# Fitting a nanobody to a charged, aromatic helical surface

This site on the OriC-binding nucleoid-associated protein from Enterobacteriaceae posed a mixed chemical problem. Its helices exposed aromatic and aliphatic side chains among charges of both signs, so a binder had to cover greasy patches while satisfying nearby polar groups. All structures and binding effects here were computed rather than measured.

Target sequence: MTAQEYLLKFRKINSLESLEKLYDHLNYTLTDDQDIINMYRAADHRRAELVSGGRLFDLGQVPKSVWHYVQ

Starting nanobody: QVQLQESGGGLVEAGGSLRLSCLGSGLFDDNYRVGWFRQAPGKEREFVASIFLASSRTNYADSVKGRFTISRDNAKNTVYLQMSSLKPEDTAVYYCAGLDPGGTDVWGQGTQVTVSS

Modelled complex:
């Protein structure tokens, strides 16, 4: 599954709490290195969107200043 | 484009420690995730640890939690894997990977870690 496909899955979620639950589940169940990498990339991106009031960014286009607010 | 080079591997007795380094050819951007993976002979490569540089958020495989620590240096060009309480099952080639947000992955060539009993 690509990073974009994981991002679309995460975009069905509108709270950090629900995002972290799905992330934790995937982190326990995924075994393929590329799936894990793509999931982590999408989760980091979605955290940035949610701390920006739900604003959507294309992958790789999150402004650097937003990352100050991501945990 | 960052190129990666691992170092710090070697032979160590069980219960010992090693620190692996992943040196970038330049500064890592804050939006990079850097990960460590390992492959033992006859096994599939497996995830070990990662750090998202902007937030310092870390992840660990269950098999290494409490024993391994991923960190970065202040110059933002090196990521470390501190390995403690090493076991023979930790014997593998360890790879670092740079996971840029645009989807391009960069891999190092690997460093051998051998843990003797």
């Amino acid at each position: 599954m690509t990073a974009q496909e994981y991002l679309l899955k995460f975009r069905k979620i509108n709270s950090l709490e629900s995002l972290e639950k799905l992330y934790d589940h995937l982190n326990y169940t995924l075994t393929d290195d590329q799936d894990i990498i793509n999931m982590y990339r999408a989760a980091d991106h979605r955290r940035a969107e949610l701390v920006s009031g739900g604003r959507l960014f294309d992958l790789g286009q999150v402004p650097k200043s937003v990352w100050h607010y991501v945990q | 484009q960052v190129q990666l080079q691992e170092s710090g591997g070697g032979l160590v007795e069980a219960g010992g420690s090693l620190r692996l380094s992943c040196l970038g050819s330049g500064l890592f951007d804050d939006n990079y995730r850097v990960g460590w993976f390992r492959q033992a002979p006859g096994k599939e490569r497996e995830f070990v640890a990662s750090i998202f540089l902007a937030s310092s958020r870390t992840n660990y495989a269950d098999s290494v939690k409490g024993r391994f620590t991923i960190s970065r240096d202040n110059a933002k060009n090196t990521v470390y894997l501190q390995m403690s309480s090493l076991k023979p099952e930790d014997t593998a080639v360890y790879y670092c990977a740079g996971l840029d947000p645009g989807g391009t992955d960069v891999w190092g060539q690997g460093t051998q870690v051998t843990v003797s009993s």

Numbering runs sequentially along each chain, without an antibody scheme. In the starting model, the binder's framework F37 and F47 covered target D33, I36, I37 and Y40, and its R45 paired with target D33. Each variant was built on, and compared with, the best design so far, called the reference.

## D100N

Binder D100, in CDR3, made a backbone hydrogen bond to target R41. The amide version ranked about the same and was not kept. N100 only grazed R41, and the negative charge seemed dispensable.

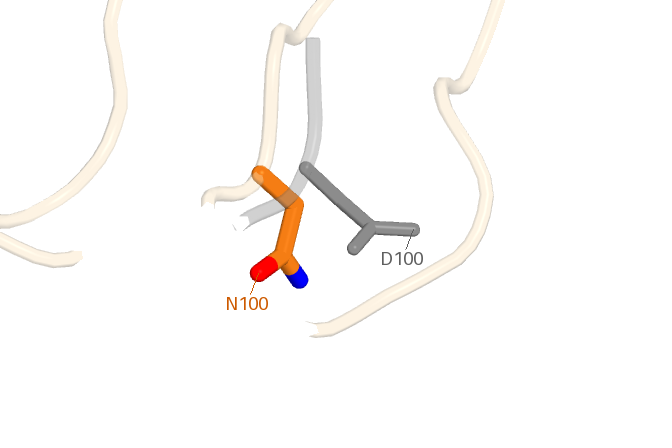
D100N, with the old side chain gray and the new orange; target residues, blue elsewhere, are too distant to appear. Dashes in these pictures mark polar contacts in a single prediction; a bond that most other predictions lack is treated as absent in the text.

## N59H and P101L

In CDR2, N59 hydrogen-bonded to target Y23 and lay against Y40, while CDR3's P101 skimmed target R41, L59 and G60. The pair was predicted to bind worse. No reliable pose emerged; histidine may have fitted the polar contact poorly, but neither change was isolated.

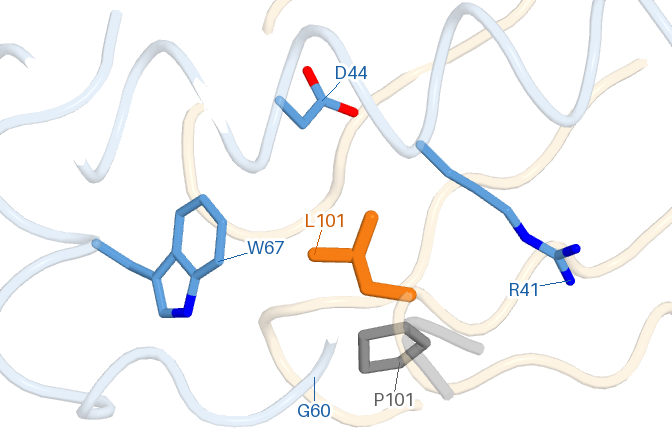
P101L beside target R41, D44, G60 and W67.

## S50A and F52L

Within CDR2, S50 brushed target Y40, and F52 rested on target D44 and W67. This variant scored below the reference and could not be placed reliably. Losing aromatic packing against the tryptophan was one plausible cause.

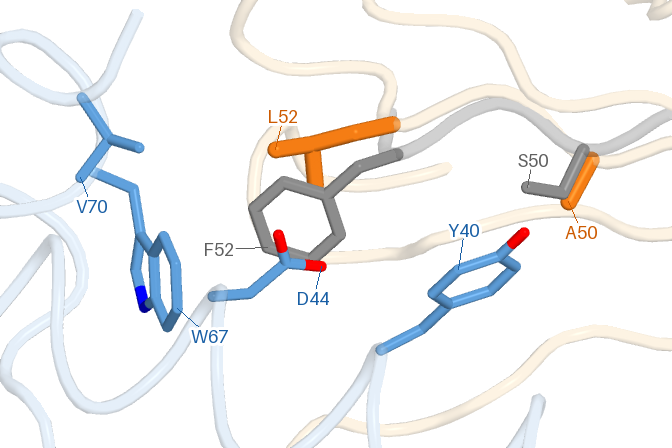
F52L and S50A with target Y40, D44, W67 and V70.

## R33K

CDR1's R33 formed a salt bridge with target D44 and leaned on Y40, close to the target's like-charged R47. Lysine made a far poorer predicted binder, with no dependable pose. Positive charge alone was apparently insufficient, perhaps because lysine lacks arginine's flat, hydrogen-bonding end.

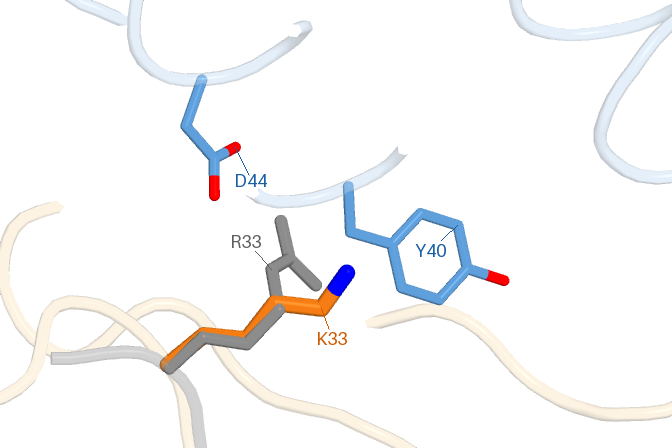
R33K laid onto the earlier pose, near target Y40 and D44.

## R57K and N59L

CDR2's R57 paired with target E20, lay along R47 and hydrogen-bonded to the Q71 backbone, while binder N59 engaged target Y23 and Y40. Replacing both ranked far worse and left the pose uncertain. Lysine bridges partners less readily and leucine's side chain cannot hydrogen-bond, so either could have been responsible.

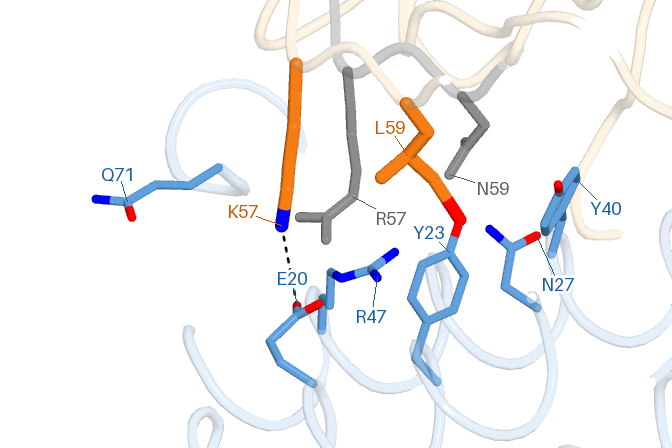
R57K and N59L among target E20, Y23, N27, Y40, R47 and Q71.

## L99F

CDR3's L99 sat against target I37. With phenylalanine the modelled interface improved, and this variant became the reference. F99 kept that contact, and binder T104 gained a backbone hydrogen bond to target R41. The larger ring probably filled the hydrophobic patch better and helped settle the loop.

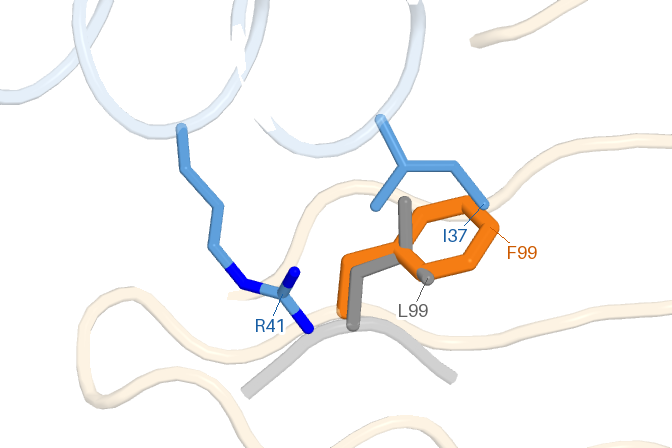
L99F next to target I37 and R41.

## N31S and D100N

CDR1's N31 touched target W67, and binder D100 had its backbone bond to target R41. The combination scored above the reference, and both changes were kept.

Both contacts survived, while binder F52, F99 and P101 gained packing against target V70, Y40 and R41, respectively. The binder lost D29's salt bridge to target K64, R57's packing against target R47 and T104's bond to target R41. Since D100N alone had been neutral, the smaller serine may have let the loops reseat, though the background now differed.

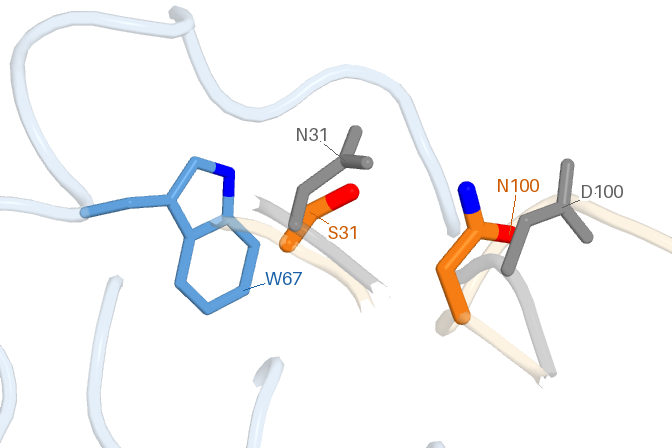
N31S and D100N with target W67.

## D30F and D105Q

CDR1's D30 lay at the fringe of target W67 and H68, while CDR3's D105 touched target I37 and paired with R41. The variant was predicted to bind far worse, and its pose was unresolved. A lost salt bridge or a poorly accommodated phenylalanine might have contributed.

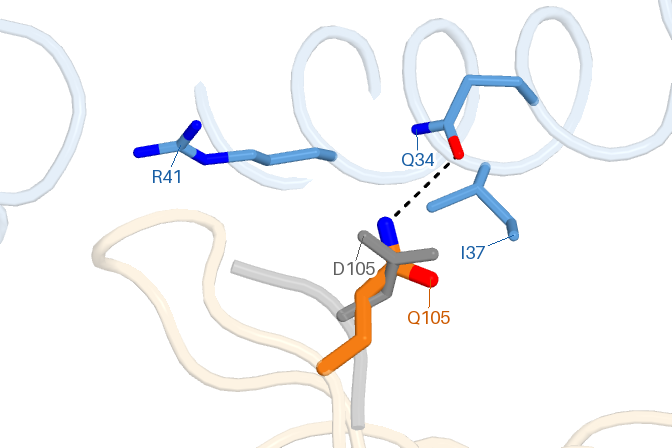
D105Q near target Q34, I37 and R41.

## S50F, N59L and P101E

Binder S50 grazed target Y40, binder N59 engaged target Y23 and Y40, and binder P101 now nestled against target R41, H45 and W67. This variant scored far below the reference, without a trustworthy pose. Crowding, a missing hydrogen bond and a charge replacing the packed proline were all possible causes.

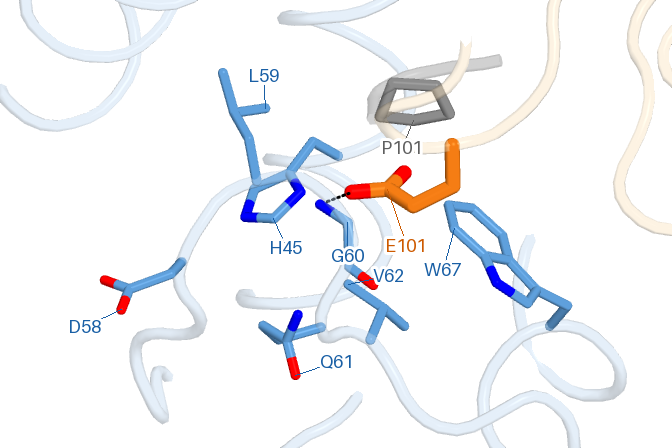
P101E amid target H45, D58, L59, G60, Q61, V62 and W67.

## A54G and T104A

CDR2's A54 contacted target W67, and CDR3's T104 only just reached target R41. Trimming both gave a better predicted binder and the next reference. G54 had no stable contact and A104 remained marginal, so the contacts did not explain the gain.

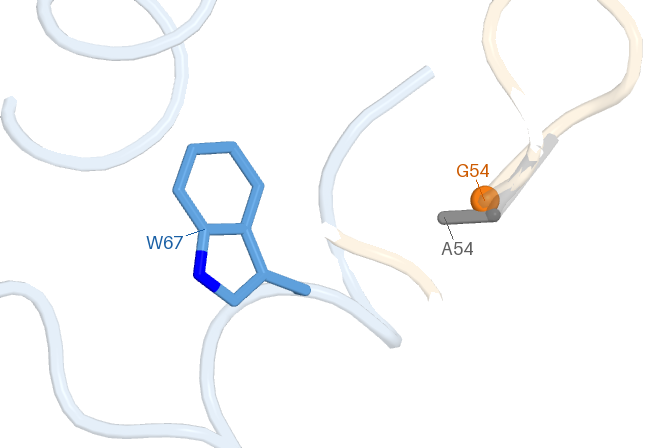
A54G beside target W67.

## S31W and P101Y

Binder S31 and P101 both leaned on target W67, with the proline also meeting target R41 and H45. The modelled interface deteriorated sharply.

W31 found no lasting partner, and Y101 lay against target K64 and W67. Binder Y32 picked up target D44 and W67, but binder F52, N59 and F99 lost their packing against target W67, Y40 and R41, respectively. The added bulk likely disturbed the wider fit.

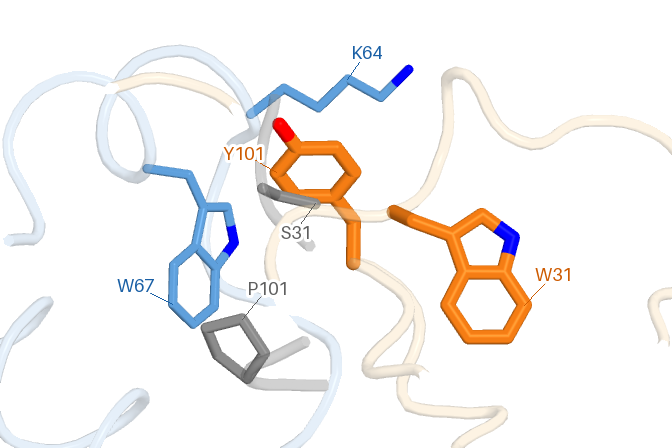
P101Y and S31W near target K64 and W67, with the old binder laid onto the new pose.

## D29S, S31D and S50G

CDR1's D29 and CDR2's S50 skimmed target K64 and Y40, respectively, while binder S31 rested on target W67. The variant scored level with the reference, which stayed. D31 still met W67, but S29 and G50 had no steady partners. Binder R33 gained packing against target D44, and binder N59 traded its target Y23 bond and Y40 packing for a hydrogen bond to Y40. These shifts may have cancelled out.

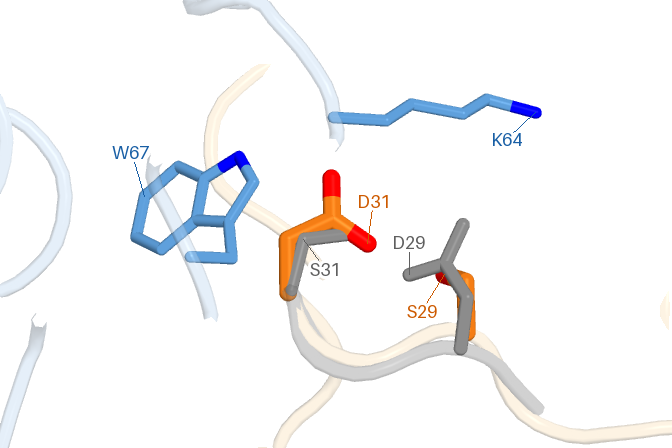
S31D and D29S with target K64 and W67.

## R57F, F99W and G102D

Binder R57 linked target E20 and Q71. In CDR3, F99 covered target I37, Y40 and R41, and G102 brushed target G60. The variant ranked far worse, with no credible pose. Phenylalanine could not reproduce arginine's polar bonds, and either larger CDR3 residue might have crowded the site.

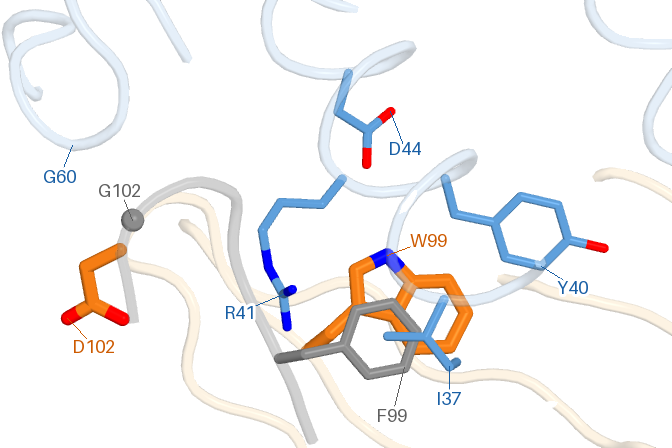
F99W and G102D near target I37, Y40, R41, D44 and G60.

## A104Y

Binder A104 made only glancing contact with target R41. The tyrosine variant was predicted to bind far worse. Y104 found no stable partner, while R41 lost both its packing with binder P101 and its bond to the binder's G103 backbone. The ring probably distorted CDR3 around that arginine.

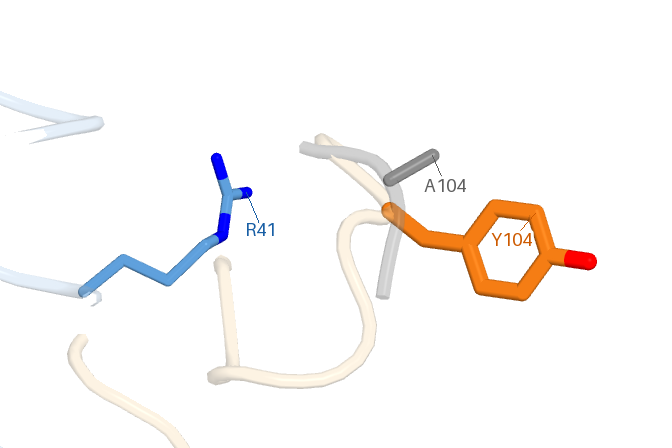
A104Y beside target R41.

## D29S and S31A

Binder D29 hardly reached target K64, and binder S31 sat against target W67. Predicted binding was essentially unchanged, so the reference stood. S29 had no persistent contact and A31 still met W67, suggesting that neither the original carboxylate nor the hydroxyl mattered much.

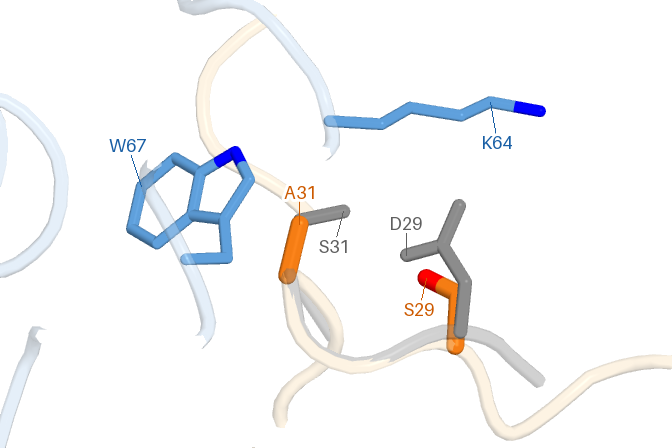
S31A and D29S with target K64 and W67.

## D30E, R33N and D105L

Binder D30 now hydrogen-bonded to target H68. Binder R33 and D105 formed salt bridges with target D44 and R41, respectively, and R33 also touched target Y40. The variant ranked better, and all three changes were kept.

E30 preserved the H68 bond, N33 hydrogen-bonded to D44, and L105 only grazed target I37 and R41. Binder N59 gained a hydrogen bond to target N27, as did the binder's A104 backbone to R41, although binder F99 and P101 lost packing against target R41 and H45, respectively. Asparagine may have satisfied D44 without repelling target R47, but no single change could be credited.

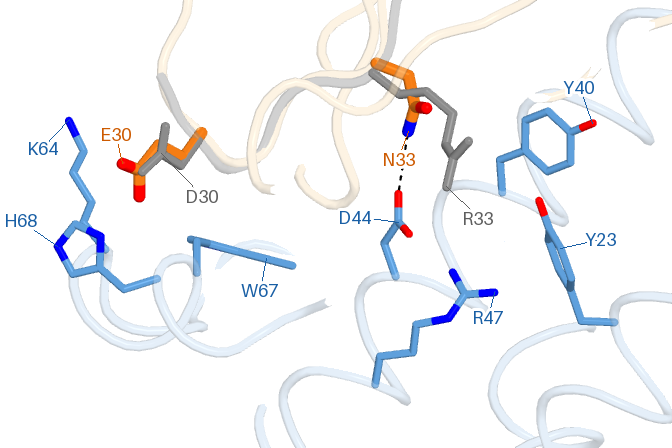
R33N and D30E among target Y23, Y40, D44, R47, K64, W67 and H68.

## S55T

CDR2's S55 lay against target Q71 and hydrogen-bonded to its backbone. Threonine scored far below the reference. T55 touched target V70 and Q71 but lacked the hydrogen bond, and binder F52 lost contact with V70. The extra methyl group apparently did not fit this tight spot.

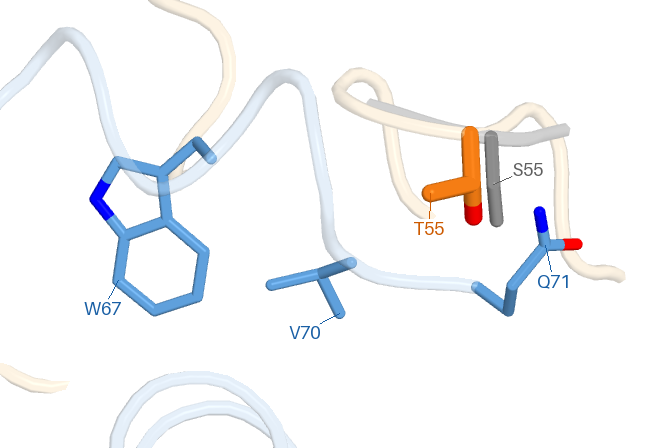
S55T near target W67, V70 and Q71.

## The resulting design and the target's preferences

The best design carried D30E, N31S, R33N, A54G, L99F, D100N, T104A and D105L. It was predicted to bind far better than the start, with a confidently modelled interface.

Final sequence: QVQLQESGGGLVEAGGSLRLSCLGSGLFDESYNVGWFRQAPGKEREFVASIFLGSSRTNYADSVKGRFTISRDNAKNTVYLQMSSLKPEDTAVYYCAGFNPGGALVWGQGTQVTVSS

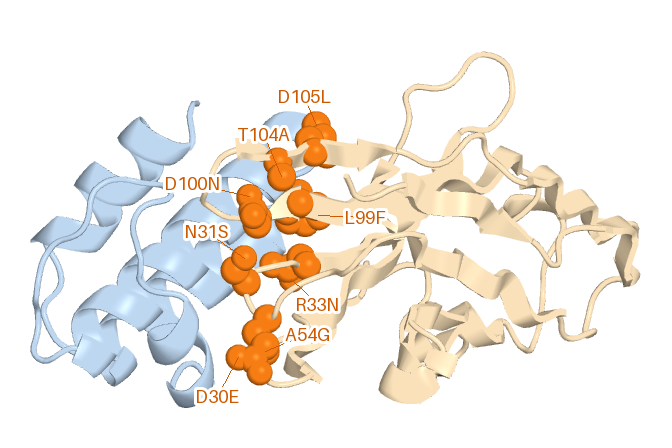
The final complex, with the target pale blue, the binder pale orange and the changed side chains as orange spheres.

The predictions favored aromatic cover for the target's hydrophobic patches: binder F37, F47, F99 and W107 over target I36, I37 and Y40, and binder F52 against target W67 and V70. Around these, they favored well-fitted polar groups, with binder R45 and R57 facing target D33 and E20, binder N59 bonding to target Y23 and N27, and binder S55 reaching the target's Q71 backbone. Binder E30 and N33 supplied hydrogen bonds to target H68 and D44.

Target R41 was best served by the CDR3 backbone at positions 100, 103 and 104, with proline at 101 and a small residue at 104. Salt bridges to target D44, R41 and K64 were not required, and binder position 31 accepted several small side chains.

The models argued against bulk at binder position 104, or at 31 and 101 together, and against combinations that replaced F52, R57 or N59. Even the conservative-looking R33K and S55T carried large predicted penalties, suggesting that shape and hydrogen-bond geometry mattered more here than chemical similarity.